The starting design was a 122-residue nanobody (VHH) modeled against a PqqD family protein of the HPr-rel-A system from Bowdeniella. Because structures and outcomes alike were computed rather than measured, every effect on binding should be read as a prediction.

Target sequence: MDRKYSALPWASEFDGSTLWVAPLPQGPVLQLDGVAPSILQVLSESPEPLNVNELIDSLEGAGLPVPEEAHDQVRAFLESAVTYEIVAVTAAG

Starting binder sequence: QVQLVESGGGLVQAGGSLRLSCAASGLLSSIKAMGWFRQAPGKEREFVAAIINDFMIEYADSVKGRFTISRDNSKNTQYLQMNSLKPEDTAVYYCAASRSLLVRNPSDYNYWGQGTQVTVSS

Predicted complex (target, then binder):
């Protein structure tokens, strides 16, 4: 029903301009663009799993505006991050 | 239905650069990933790079650091910038689109372009 998201263990490397991540203990090395690094940072620092609205609120509270037309992109990133095992999803309840 | 049209291929000397374009049209709302494959004569199509839901990018090890994939959503066009080209990069390059989030195998993709020839001379 209401989905909540949390960070899974991942390895990262920043090469001065680009963030690279890989799920642990294994998986592909992925470049993250746009707001994706900030999403992972918010999730990794959160003591609780967050739903999409809570995540967007946290991003905006950190100075990263997420206009309405970008909400679907945040949801799409979360879906891909779950598939690649860098984010976990749970049903609320 | 989705249509993909590649452009930008050609002949280039080793060490040179080319930029491939893939223009997409049709029912694009179902597409979750777009990528590039290449096929040298007598070989199977091999994965080059893909963008997954606009924010995650995967590269084949053989092109990482030399090739850059990007997308302009206002034009429904993705690009493959190919730098430091080697004769081993000679192939027909195909743009592909997937309704799934998996990108490494040709079978993950539902739609393919016609291909564009890239030839790298030594």

Residues are numbered sequentially along each chain, not by an antibody scheme. CDR2 lay along a target strand, with binder I57 and F55 forming backbone hydrogen bonds to target Q31 and D33. Binder F55 and M56 reached between this strand and a helix bearing target F77, S80 and Y84, a helix also touched by binder I52 and N53. Binder K32 in CDR1 formed a salt bridge with target E79, and L101 in CDR3 rested on the helix's end. Binder Y59 and framework K64 lay against target W20.

## Trial 1: M56I

In this model, M56I appeared to leave the binder worse at binding the target. In CDR2, M56 had touched target L30, L32, F77, S80 and Y84, whereas isoleucine lost L32 and Y84. The shorter, branched side chain probably could not span this largely hydrophobic groove. The starting design remained the reference, the best design so far.

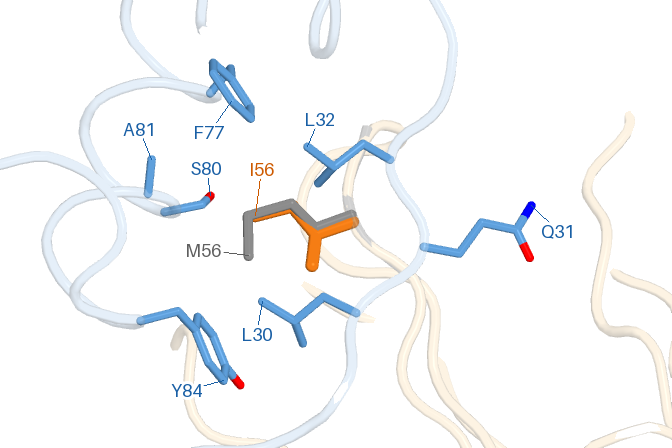
M56I is shown with target L30, L32, F77, S80 and Y84, with the old side chain in gray, the new one in orange and target residues in blue. The close-ups each come from a single predicted structure, whose polar contacts are dashed; the discussion ignores those that don't recur across predictions.

## Trial 2: E58Q+L102R

The predicted affinity conferred by E58Q+L102R exceeded that of the reference. In CDR2, Q58 kept the glutamate's contacts with target P28 and L30 and added a hydrogen bond to Y84. In CDR3, L102 had only grazed target T83 and Y84, while R102 hydrogen-bonded to the T83 backbone and lay against Y84. Binder L101 lost contact with target S80. Either new hydrogen bond, or removing a charge beside nonpolar residues, could have helped. Both mutations were carried forward.

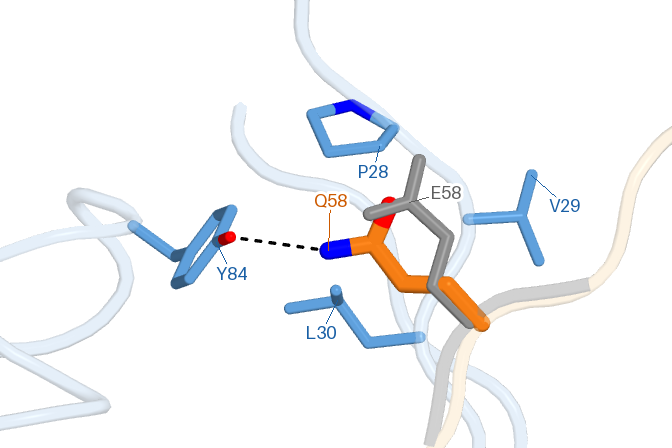
E58Q is shown with target P28, V29, L30 and Y84.

## Trial 3: R102Q

R102Q was evaluated for its effect on binding, and the computed call was neutral. Glutamine lost the hydrogen bond to the target T83 backbone and scarcely reached T83 or Y84. The arginine's contacts therefore seemed dispensable, hinting that E58Q had mattered more in the preceding pair. The reference kept R102.

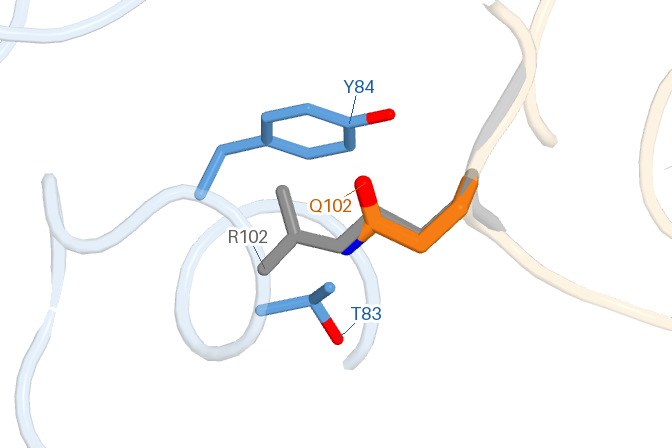
R102Q is shown with target T83 and Y84.

## Trial 4: N53V

Carrying N53V, the binder was predicted to be impaired in binding relative to the reference. In CDR2, N53 had hydrogen-bonded to target S80 and the A76 backbone. Valine still touched A76 but has no polar group to make those bonds, which likely explained the loss. Binder L101 regained contact with target S80, but the mutation was discarded.

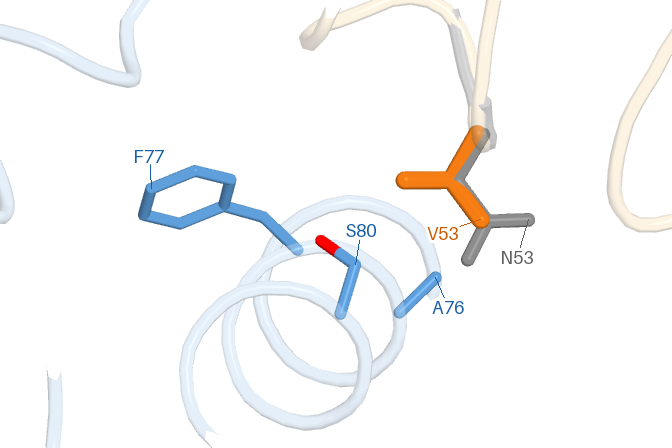
N53V is shown with target A76, F77 and S80.

## Trial 5: N53W+Q58M

N53W+Q58M appeared in the model to leave the binder far worse at binding. No reliable pose emerged, so new contacts could not be assigned. The pair replaced the side chains that had hydrogen-bonded to target A76, S80 and Y84, and tryptophan may have been too bulky beside the helix. Their effects could not be separated, and neither was kept.

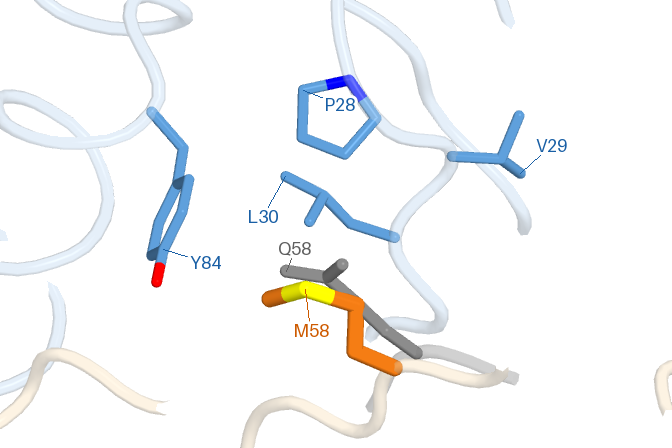
Q58M is shown with target P28, V29, L30 and Y84.

## Trial 6: F55T+Y59M

The modeled affinity with F55T+Y59M roughly equaled that of the reference. Binder F55 had bonded to the target D33 backbone and touched G34, Q73 and F77. T55 retained F77, met A76 and hydrogen-bonded to S80, while M59 lay against target W20 as tyrosine had. Binder N53 gained a hydrogen bond to target E79, and binder M56 exchanged target Y84 for A81. New polar contacts may have offset the loss of the phenyl ring. The reference was unchanged.

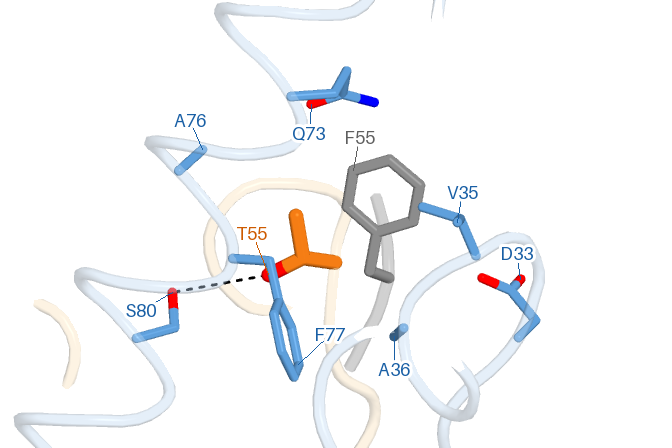
F55T is shown with target D33, Q73, A76, F77 and S80.

## Trial 7: V103H

For V103H, the predicted effect on binding was strongly unfavorable. In CDR3, V103 had only brushed target Y84, yet with histidine the complex could not be placed with confidence. So marginal a contact did not explain the result, although a larger, polar ring might have disturbed the loop. Valine was retained.

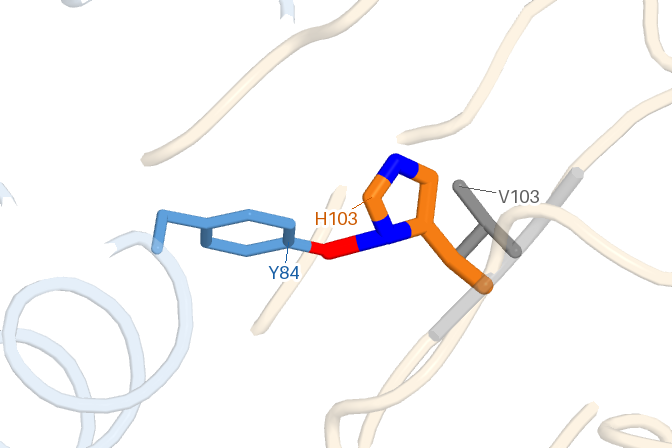
V103H is shown with target Y84.

## Trial 8: I57L

Carrying I57L, the binder was essentially unchanged in predicted binding. Leucine preserved the backbone hydrogen bond and side-chain contact with target Q31 and also reached D33, while binder F55 picked up target V35. A main-chain bond can be made by either isomer, which may explain the tolerance. The mutation was not adopted.

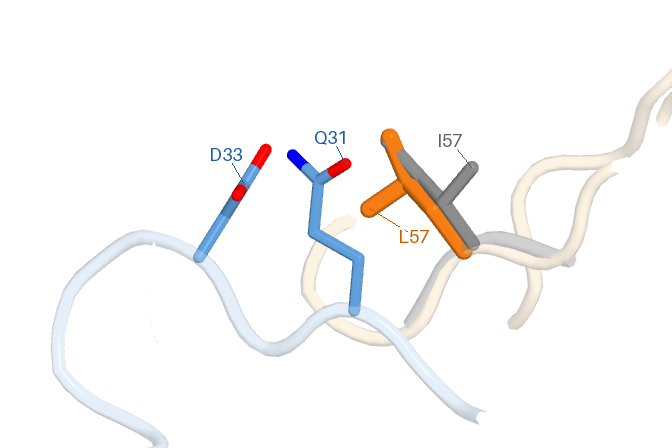
I57L is shown with target Q31 and D33.

## Trial 9: Y59W

In this model, Y59W appeared to make the binder better at binding the target. At the end of CDR2, tryptophan kept the tyrosine's contact with target W20 and added a hydrogen bond to Q31. An indole offers both a broad aromatic face and an NH donor, plausibly suiting these neighbors. Binder F55 also gained target V35, although that contact had brought no evident benefit with I57L. Y59W joined the reference.

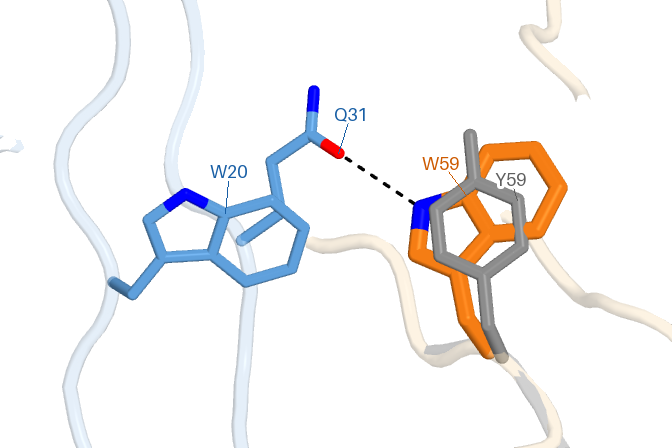
Y59W is shown with target W20 and Q31.

## Trial 10: L101G

The computed affinity with L101G trailed that of the reference. Glycine kept the backbone hydrogen bond to target Y84 but lost the leucine's packing against E79 and T83. Binder Q58 also lost packing against Y84, while binder F55, M56 and R102 gained target A36, F77 and T83, respectively. Less coverage of the helix, perhaps with a more flexible CDR3, probably outweighed those additions. L101 stayed.

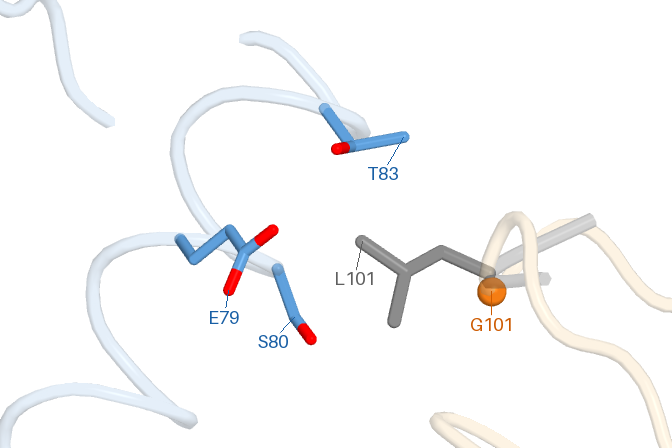
L101G is shown with target E79, S80 and T83.

## Trial 11: D54N

D54N was assessed for its effect on binding, and the prediction was neutral. In CDR2, D54 had hydrogen-bonded to target Q73, which asparagine hardly touched. Neither the bond nor the negative charge seemed to offer much net benefit. The reference retained D54.

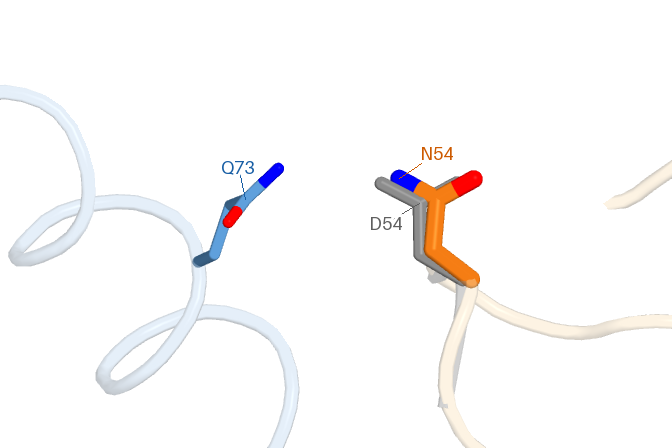
D54N is shown with target Q73.

## Trial 12: N53G+F55L

With N53G+F55L, the binder was expected to be severely impaired relative to the reference. The model gave no dependable binding arrangement. Glycine removed the amide that had bonded to target A76 and S80, and leucine replaced the ring that had contacted G34, V35, Q73 and F77. Weakening neighboring anchors together may have unseated CDR2, but the share of each was unknown. Both were dropped.

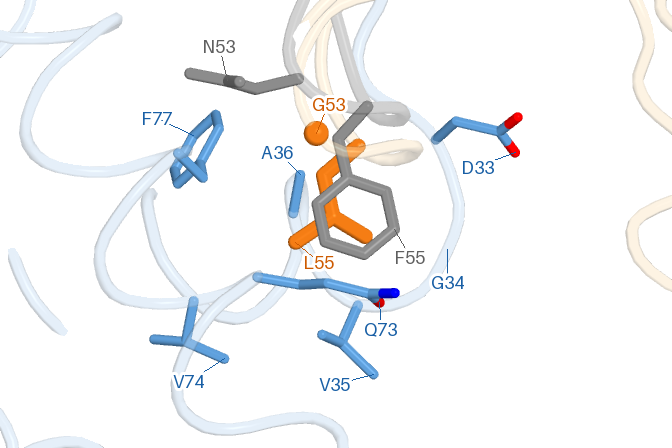
N53G+F55L is shown with target D33, G34, V35, A36, Q73 and F77.

## Trial 13: I57L

Retested alongside W59, I57L appeared to leave the modeled binder no better or worse at binding. Leucine again kept the backbone bond and contact with target Q31 and added D33, while binder Q58 lost packing against target Y84. The extra reach seemed unimportant in either background, and I57 remained.

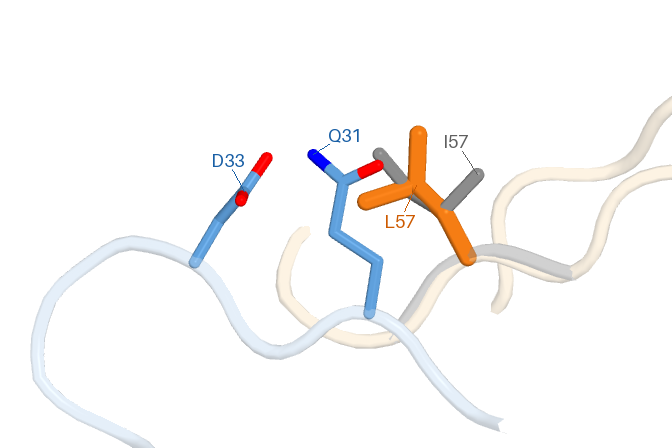
I57L is shown with target Q31 and D33.

## Trial 14: I52T

The predicted affinity conferred by I52T fell far below that of the reference. In CDR2, I52 had lain against target Y84, whereas threonine lost that contact and only skimmed S80. Binder M56 gained target F77. A smaller, polar side chain probably left the tyrosine ring poorly covered, suggesting that this modest-looking contact mattered greatly. Isoleucine was kept.

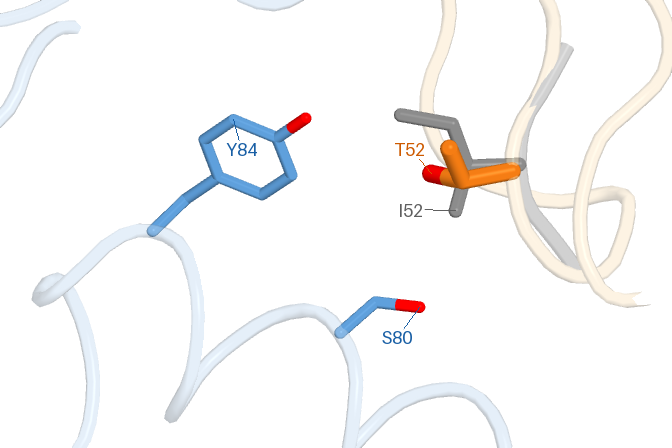
I52T is shown with target S80 and Y84.

## Trial 15: F55V+R102S

The computed call on F55V+R102S was unfavorable for binding. V55 touched only target F77, losing G34, V35, Q73 and the backbone bond to D33. S102 lost the bond to the target T83 backbone and made little contact with Y84, while binder M56 gained target F77. Since R102Q had been tolerated, F55V was the likelier cause, though it was not tested alone. Neither was carried forward.

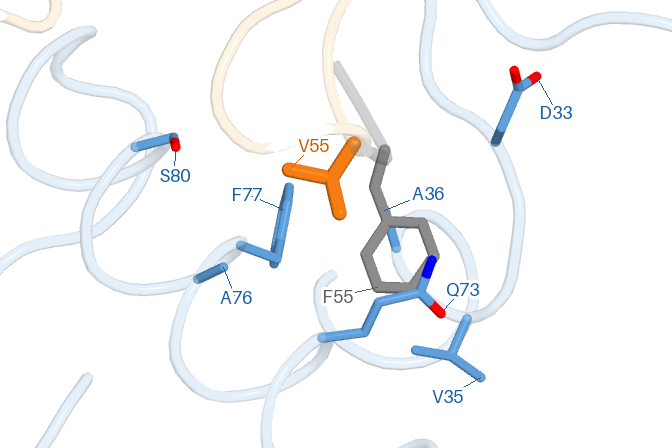
F55V is shown with target D33, V35, Q73 and F77.

## Trial 16: D54V

Carrying D54V, the binder was improved in predicted binding over the reference. Valine replaced the hydrogen bond to target Q73 with packing against it. Binder N53 gained a hydrogen bond to target E79 and binder F55 added packing against target D33 and A36, although binder Q58 lost packing against Y84. Because D54N had been neutral, nonpolar contact or better seating of the loop seemed a likelier cause than charge removal alone. D54V entered the reference.

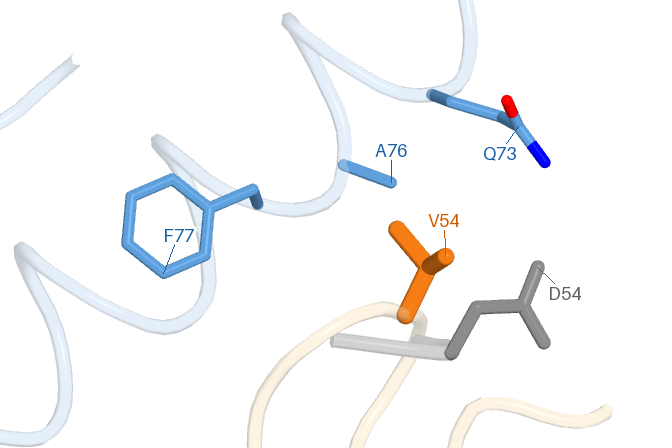
D54V is shown with target Q73, A76 and F77.

## Trial 17: F55L

In the model, F55L appeared to weaken binding to the target. Leucine kept the backbone bond to target D33 and contacts with D33, A36 and F77, but lost G34, V35 and Q73. Binder M56 gained target F77. Leucine probably filled the site less fully than phenylalanine, without the compensating hydrogen bond seen with threonine. F55 was retained.

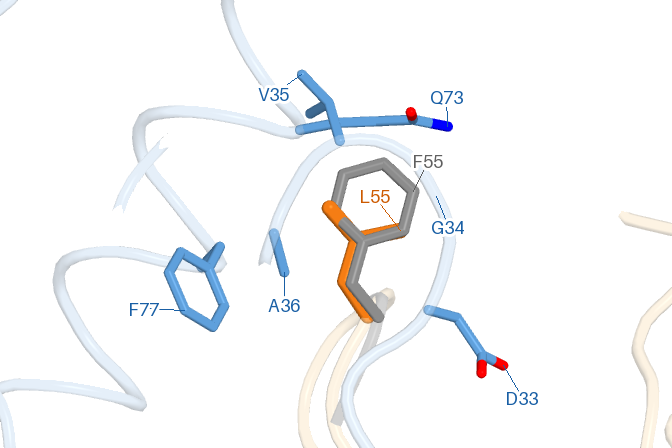
F55L is shown with target D33, G34, V35, A36, Q73 and F77.

## Trial 18: N53D+W59Y

The modeled affinity with N53D+W59Y lagged far behind that of the reference. D53 still touched target A76 and bonded to S80, but lost the hydrogen bonds to E79 and the A76 backbone. Aspartate lacks the amide donor and may have been repelled by E79. Y59 kept target W20 but lost the bond to Q31, undoing an earlier gain, so both mutations probably contributed. Binder M56 and Q58 gained packing against target F77 and Y84, respectively, but the pair was rejected.

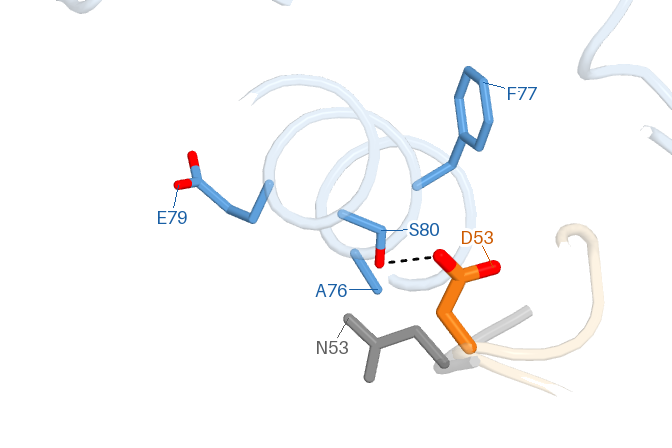
N53D is shown with target A76, F77, E79 and S80.

## Final design and target preferences

The best design carried D54V+E58Q+Y59W+L102R. It was predicted to bind far better than the starting design, with a confidently modeled interface.

Final binder sequence: QVQLVESGGGLVQAGGSLRLSCAASGLLSSIKAMGWFRQAPGKEREFVAAIINVFMIQWADSVKGRFTISRDNSKNTQYLQMNSLKPEDTAVYYCAASRSLRVRNPSDYNYWGQGTQVTVSS

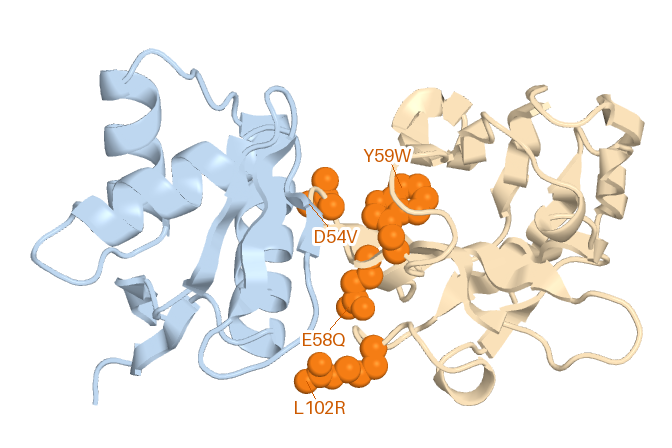
The final complex is shown with the target in pale blue, the binder in pale orange and the side chains that differ from the start as orange spheres.

The predictions favored a CDR2 paired through its backbone with target Q31 and D33, with hydrophobic side chains between the strand and helix. These were binder I52 against target Y84, a long, flexible M56 in the groove, and an aromatic F55 near target G34 to A36 and F77. Around them, the models preferred an amide at binder position 53 for target A76, E79 and S80, valine at 54 against Q73, and tryptophan at 59 for W20 and Q31. Glutamine at 58, bonding to target Y84, was supported only as part of a pair.

In CDR3, the predictions favored leucine at 101 and valine at 103. Position 102 accepted arginine or glutamine, just as CDR2 position 57 accepted isoleucine or leucine. Binder K32 and K64 kept their contacts with target E79 and W20 but were never varied. The models argued against threonine at 52, isoleucine at 56, glycine at 101 and histidine at 103, against giving up the amide at 53, and against smaller aliphatic residues at 55.